# Side-chain replacements in a minibinder for DDB_G0268948

The target is the putative methyltransferase DDB_G0268948 from *Styela clava*.

Target sequence: MIREYEGIDLAKSYDQLRPSYPGQLVEEIMAYLRKNCVYGFSKRIMLDVGCGGGKSTKIFTPYFDSILGIDISEGQIEFAKENNKADNIEYRLIEGNIFPLEDGTVDFVNCATTAHYLDLNLFESECERVLKPGGCAAVYAYAPFTIKSLENEILAEIKQDSVYKQVMVKFIRDCGAHEGNLAVLERYKPIYDQLKNETKQFKILESTVPYTVTNFLKLHETVYGYSRFRGRGGKDPLTEFGISLRKLLKLQNTPDDQLKFNVVYEYPLILFYKAK

Starting minibinder: SADLDLNFTKTDLYRGTAPNFIDVDDIDDDDEVVAVKVDLTREEADDDDAVVDLVKAALREAVAENGDDKVFYIEITAESGDAGMVLRNLYRPP

A model of the two together, with the target as the first chain:
Amino acid sequence: MIREYEGIDLAKSYDQLRPSYPGQLVEEIMAYLRKNCVYGFSKRIMLDVGCGGGKSTKIFTPYFDSILGIDISEGQIEFAKENNKADNIEYRLIEGNIFPLEDGTVDFVNCATTAHYLDLNLFESECERVLKPGGCAAVYAYAPFTIKSLENEILAEIKQDSVYKQVMVKFIRDCGAHEGNLAVLERYKPIYDQLKNETKQFKILESTVPYTVTNFLKLHETVYGYSRFRGRGGKDPLTEFGISLRKLLKLQNTPDDQLKFNVVYEYPLILFYKAK
Amino acid sequence: SADLDLNFTKTDLYRGTAPNFIDVDDIDDDDEVVAVKVDLTREEADDDDAVVDLVKAALREAVAENGDDKVFYIEITAESGDAGMVLRNLYRPP
Repeated sequence: MIREYEGIDLAKSYDQLRPSYPGQLVEEIMAYLRKNCVYGFSKRIMLDVGCGGGKSTKIFTPYFDSILGIDISEGQIEFAKENNKADNIEYRLIEGNIFPLEDGTVDFVNCATTAHYLDLNLFESECERVLKPGGCAAVYAYAPFTIKSLENEILAEIKQDSVYKQVMVKFIRDCGAHEGNLAVLERYKPIYDQLKNETKQFKILESTVPYTVTNFLKLHETVYGYSRFRGRGGKDPLTEFGISLRKLLKLQNTPDDQLKFNVVYEYPLILFYKAK
Repeated sequence: SADLDLNFTKTDLYRGTAPNFIDVDDIDDDDEVVAVKVDLTREEADDDDAVVDLVKAALREAVAENGDDKVFYIEITAESGDAGMVLRNLYRPP
């Protein structure tokens, strides 16, 4: 029996396990806007495409007069309205890929952890349509790219990172997640290559977050659609992921809640602006 | 070996597509890997020409000092706040 309250409590608990977008990521985006955009000339308007539960939307509240967050998921929009509200944010459920804004009205388009699900040609043409001349877009995602182990030899660490990437790819595929998620593990190179805007720039930021094995596995219950396996019989992708993780950490006898390790998150960031 | 012809852009560094940049799968177990760390200021990190020039200089120095028979692991960083800019590439001299 699945209870709605268990789902809500679980979602709230697991949301606390996901890293917040780093403040420096916002600072890099705002520095780009100030350098390349007419930002601050008039009413400062932001669009957040694929806003989800509002994590990527709320971090921009100090910088804009009006923010519109759009998503196709009713559940995500309801969560955002409940948990990430602010006086200058409107969250709106949409059906498809047309941005519900007039031509040339937006200073900034934000697209966090979303572009790998989109028709990029349509996304880019809609960015071109709604952006003011000199308006800017930021397209980014994140993934846990590195697990710091006890290995101290550089070649061994490099090869461990390659193996860990394969472990992540396997988990994503075993969950039956959208194939676009693999672009994140390629540091958004496929997204960068598909974008046609000639001003595009590419940056990577990184930050380090401590986890126990228990908390890192709990985090992975909340991503890639894993939750549809909870309570089901058969092969559980999280079990194999956990086995692979412990093997990489080389600490088989330490209880999961006592083994603490560092995860390096990488944030591939693509920035561009509308000419003229 | 001291006269390396390095011809790449900042975008090449981000994508790992420059000549003689290799994947981890191209490293043999008997390869010796040498770290080349390039620490940038924020001003340098925002200047594409500065990034490229500093990386080329560091790589030339590392190859001259260690020999052209090594693999070079280039790590470029610019620390700031709660996250820093990073680039990582593997280079095998011709």

All structures and outcomes here are computed predictions, untested by experiment.

## D82H

With D82H, predicted binding comes out about equal to that of the starting sequence, which remains the working design, the one each new design is built on and compared with.

Binder D82 sits in a loop, touching target P22 and hydrogen bonding to the backbone of target G23 and Q24. Histidine gives these up and rests against Q24 instead. Either the aspartate's bonds are worth little, or new contacts from the binder's first helix offset their loss.

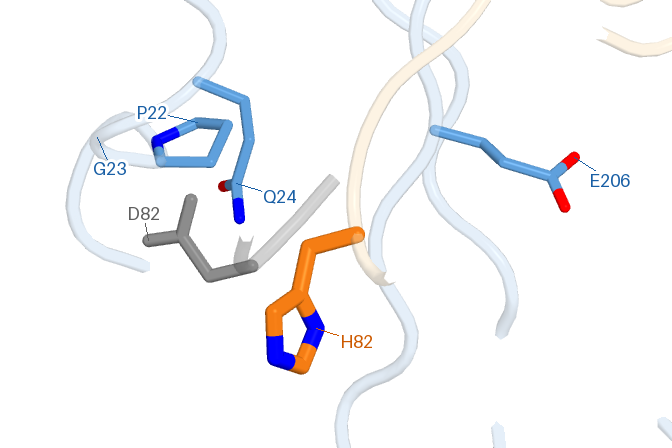
D82H near target P22, G23 and Q24, with the old side chain gray, the new one orange and target residues blue. Only one of the repeated predictions is pictured each time, with dashes for its possible hydrogen bonds; some don't hold up in repeat predictions, and the text doesn't count them.

## A83G+G84P

If A83G+G84P goes ahead, the working design is expected to be by far the better binder, so the pair is dropped.

Both positions lie in the binder's third strand. A83 touches target P22, and G84 forms a backbone hydrogen bond with target E206. The variant cannot be placed reliably on the target. Proline lacks an amide hydrogen and fits poorly into paired strands, while glycine adds flexibility, so either could disturb the pairing.

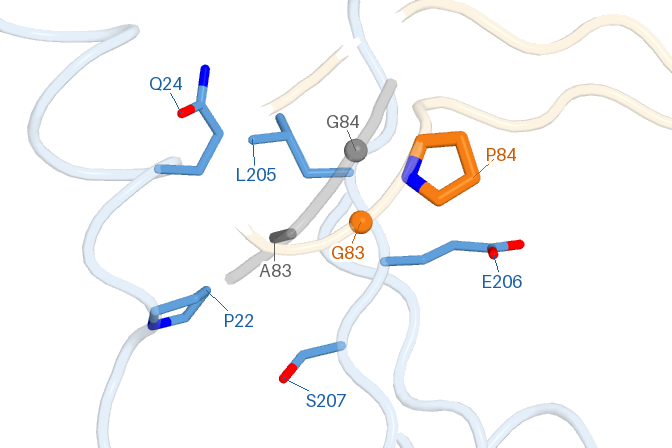
A83G+G84P beside target P22, Q24, L205 and E206.

## V86Y+R88L

For V86Y+R88L, predicted binding points steeply downward, and the working design stays.

Further along that strand, binder V86 pairs its backbone with target I204 and lies against I204 and E206. Binder R88 forms salt bridges with target E206 and E266. Again, no dependable binding arrangement emerges. Tyrosine may be too bulky, and leucine cannot complement the acids, but their effects cannot be separated.

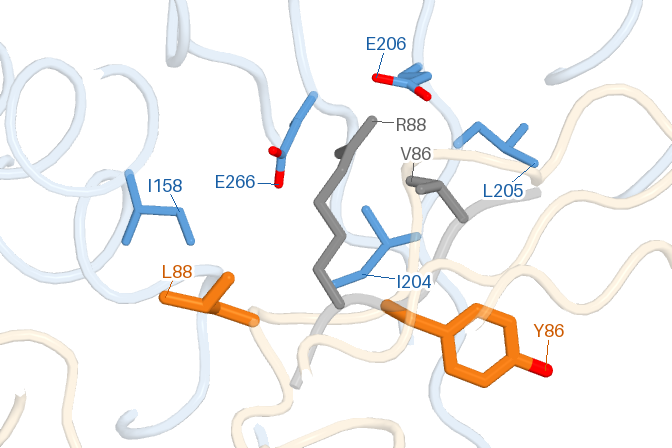
V86Y+R88L laid onto the earlier design's pose, near target I204, E206 and E266.

## G84S

The G84S variant is predicted to engage the target more strongly, and it becomes the working design.

Serine keeps the backbone hydrogen bond to target E206 and adds no contact of its own. It is less flexible than glycine, so it may steady the strand. Elsewhere, binder Y14 leaves target K203, settles against K189 and Y192, and hydrogen bonds to the backbone of R187.

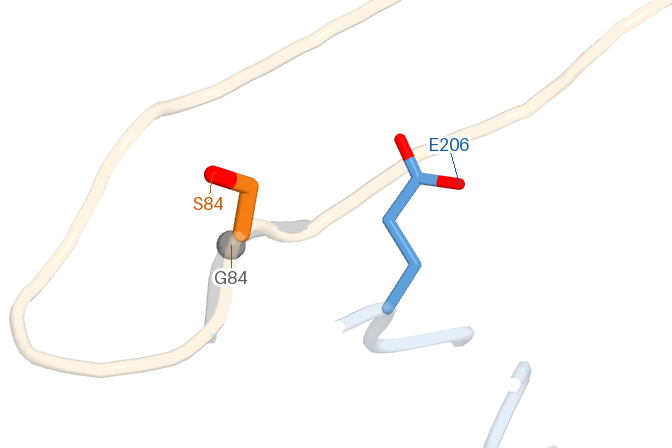
G84S next to target E206.

## L54K+S80V

With L54K+S80V in place, the working design is outperformed in predicted binding, and both replacements are carried forward.

Binder position 54, in the third helix, has no lasting target contact as leucine or lysine. In the second strand, V80 loses serine's hydrogen bond to target Q24 but still leans on that residue. Binder K10 also gains contact with target F202. Valine's branched side chain suits strands, which may help, but neither replacement can be credited alone.

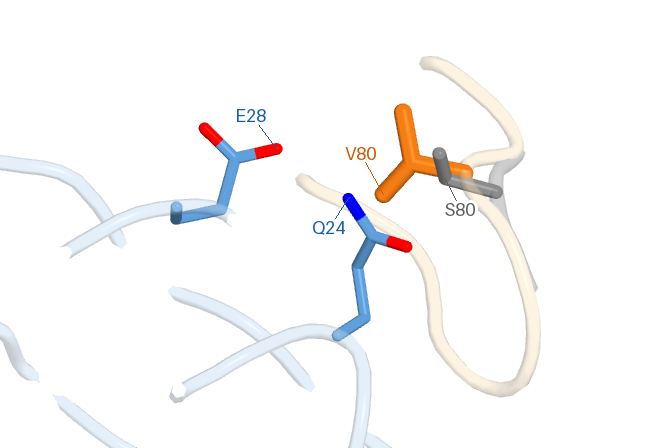
S80V near target Q24 and E28.

## T77R

With T77R, computed binding comes out roughly level with the working design, which is retained.

Binder T77, in the second strand, makes no steady contact with the target. Arginine reaches target E206 and forms a salt bridge, while binder V86 loses its packing against target I204. Because binder R88 already pairs with E206, another positive charge may add little.

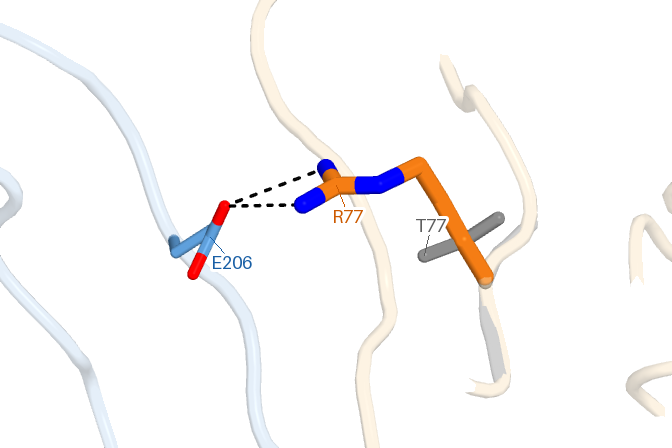
T77R beside target E206.

## Y14W+V80Y

For Y14W+V80Y, the predicted direction of binding is sharply downward, so neither replacement is kept.

Binder Y14, in the first helix, hydrogen bonds to the backbone of target R187 and K189 and nestles among K189, Y192, F202 and I204. Tryptophan keeps only the contacts with F202 and I204. Binder Y80 still touches target Q24 and extends to E28. Losing the hydroxyl and ring fit of Y14 is a plausible cause, though the bulk at 80 may contribute.

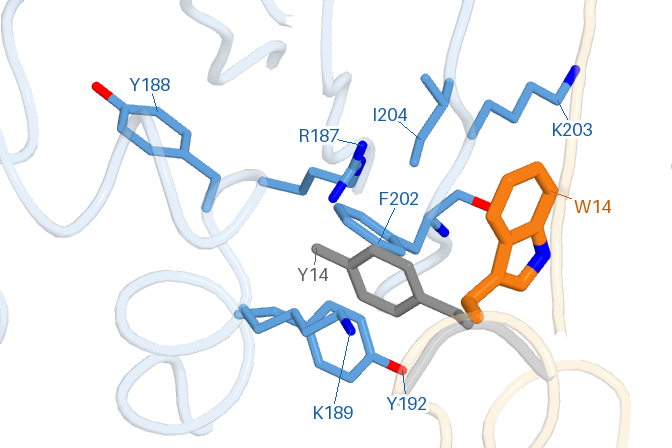
Y14W among target R187, K189, Y192, F202 and I204.

## S84N

The S84N variant is expected to engage the target less strongly than the working design, so serine stays.

The backbone hydrogen bond to target E206 survives, and binder A83 regains contact with target P22, so the contacts do not explain the decline. Asparagine, like glycine and proline, generally favors strands less than serine does, which would fit the designs tried here.

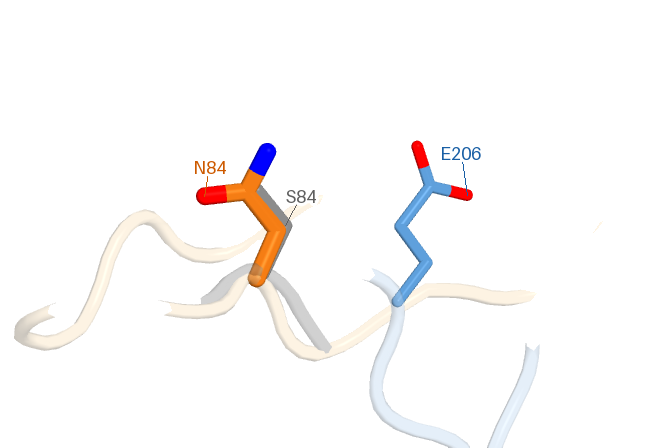
S84N next to target E206.

## E61D

E61D is predicted to match the working design as a binder and is not adopted.

Binder position 61, in the third helix, has no persistent target contact with either acid, and the charge is unchanged. Binder I27 loses its backbone hydrogen bond to target K159, apparently at little cost.

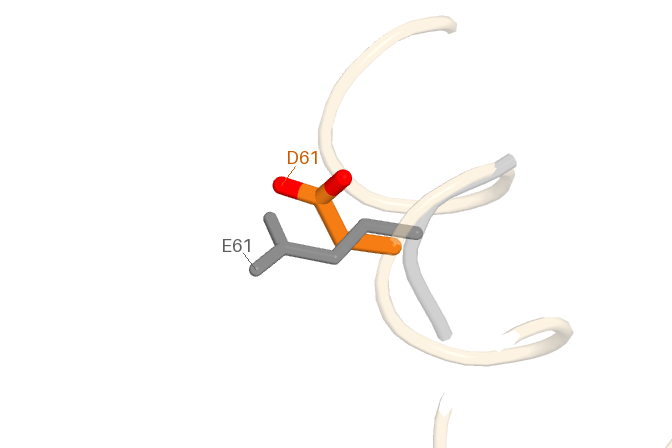
E61D, with no target residue close enough to be drawn.

## D39T+T77R

With D39T+T77R, modelled binding comes out about the same, leaving the working design unchanged.

Binder position 39, in the first strand, holds no steady target contact before or after. R77 again bridges to target E206, while binder M85 and V86 lose packing against target K203 and I204, respectively. Once more, the added salt bridge brings no net gain.

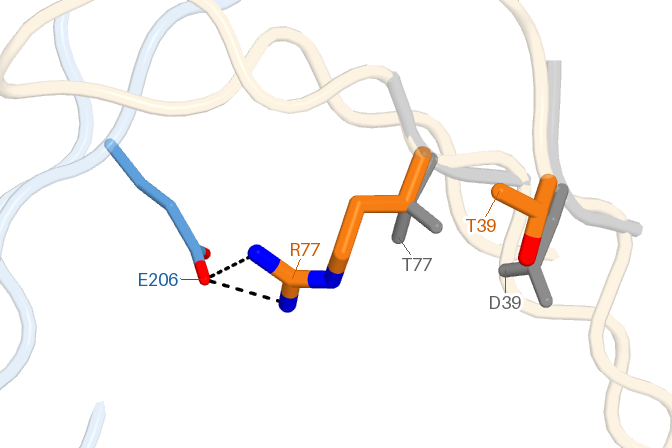
D39T+T77R, shown with target E206.

## V86M

For V86M, predicted binding falls steeply, and valine is retained.

Methionine preserves the backbone bond to target I204 and still touches E206, but no longer packs against I204. Binder K10, Y14 and I27 also lose interactions. The T77R designs lose the same I204 packing without penalty, so that alone is an unlikely explanation. A compact, branched side chain may hold this strand in shape better than a long or bulky one, consistent with the design containing V86Y.

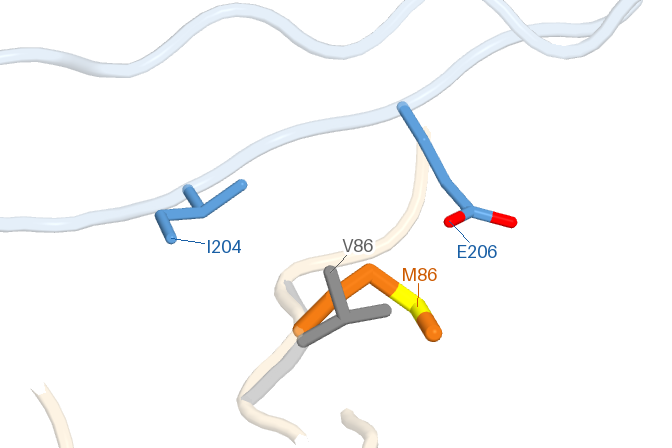
V86M against target I204 and E206.

## Y14L+L87V

The Y14L+L87V variant is computed to engage the target far less strongly than the working design and is set aside.

Binder L14 loses all of tyrosine's hydrogen bonds and touches only target F202. In the third strand, binder L87 covers target F202 and I204, whereas the shorter valine has no stable contact. Both replacements withdraw from the same hydrophobic patch, which probably explains the decline, though their shares are unknown.

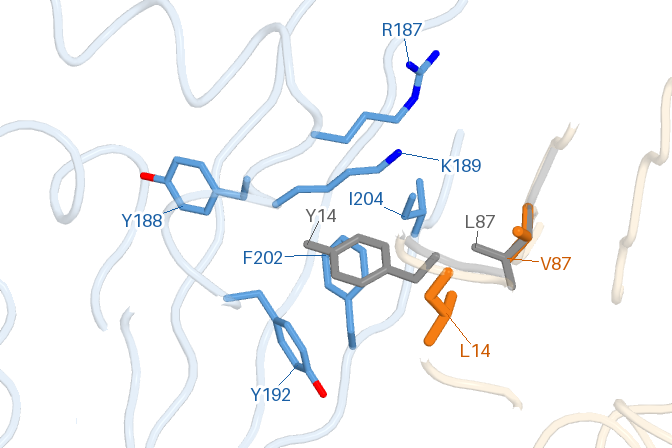
Y14L+L87V near target K189, Y192, F202 and I204.

## V80D+L90I

If V80D+L90I goes ahead, the working design is expected to be the better binder, so it stays.

Binder D80 hydrogen bonds to target Q24 but puts a negative charge near target E28. In the third strand, binder L90 rests on target I158, a contact that the differently branched isoleucine loses. Charge repulsion, lost packing or both may outweigh the new bond.

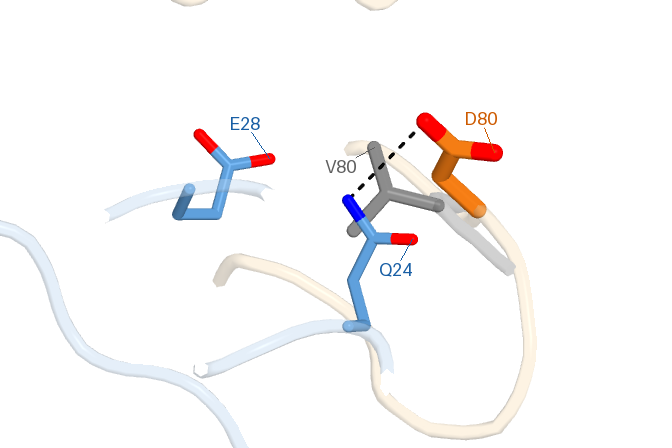
V80D near target Q24 and E28.

## I27F

With I27F, predicted binding comes out much weaker than for the working design, and isoleucine stays.

Binder I27, in a loop, fits against target L155 and K159 and makes a backbone hydrogen bond to K159. Phenylalanine keeps only the L155 contact, and nearby binder V24 also loses K159. Since E61D loses that hydrogen bond harmlessly, the likelier problem is a rigid ring that unsettles the loop's packing.

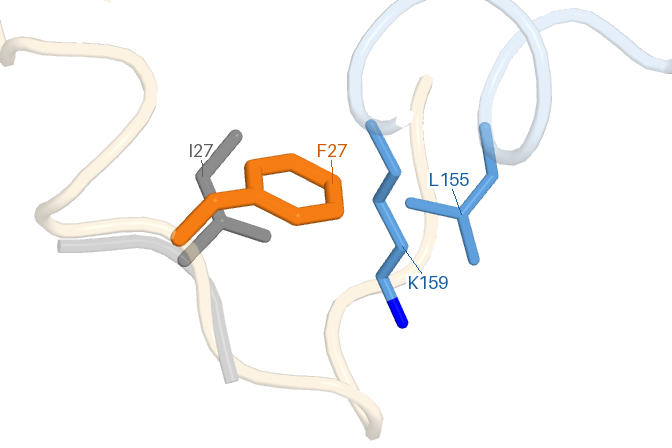
I27F beside target L155 and K159.

## What this target wants from a binder

The best design overall carries L54K+S80V+G84S and is predicted to bind far better than the starting sequence, with a confidently modelled interface.

Final sequence: SADLDLNFTKTDLYRGTAPNFIDVDDIDDDDEVVAVKVDLTREEADDDDAVVDKVKAALREAVAENGDDKVFYIEITAEVGDASMVLRNLYRPP

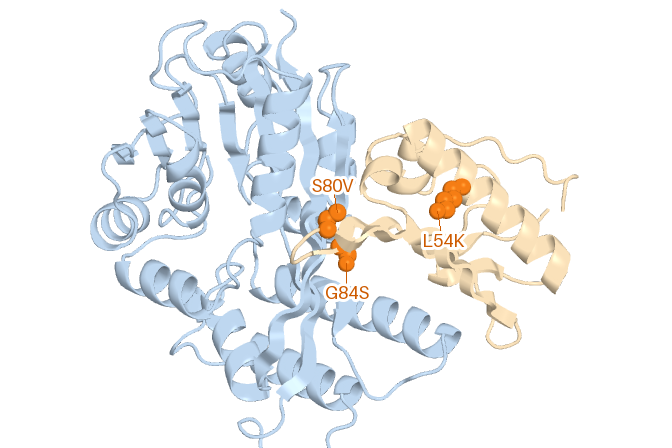
The final complex, with the target pale blue, the binder pale orange and side chains that differ from the start as orange spheres.

The predictions favor a binder strand paired with target I204 and E206, with serine at binder position 84 and compact valine at 86. They favor keeping binder Y14 and L87 over target F202 and I204, with the tyrosine also hydrogen bonding to the R187–K189 loop. Along target L155, I158 and K159, they favor aliphatic side chains such as binder I27 and L90. Binder R88 complements target E206 and E266, and small, uncharged V80 suits the spot near target Q24 and E28. The evidence at binder positions 14, 80, 87, 88 and 90 comes only from paired replacements.

The clearest things to avoid, by these predictions, are methionine at 86, phenylalanine at 27 and asparagine at 84. Proline in the pairing strand, loss of Y14 and an acid near target E28 are also suspect. An extra salt bridge to target E206 offers no predicted advantage.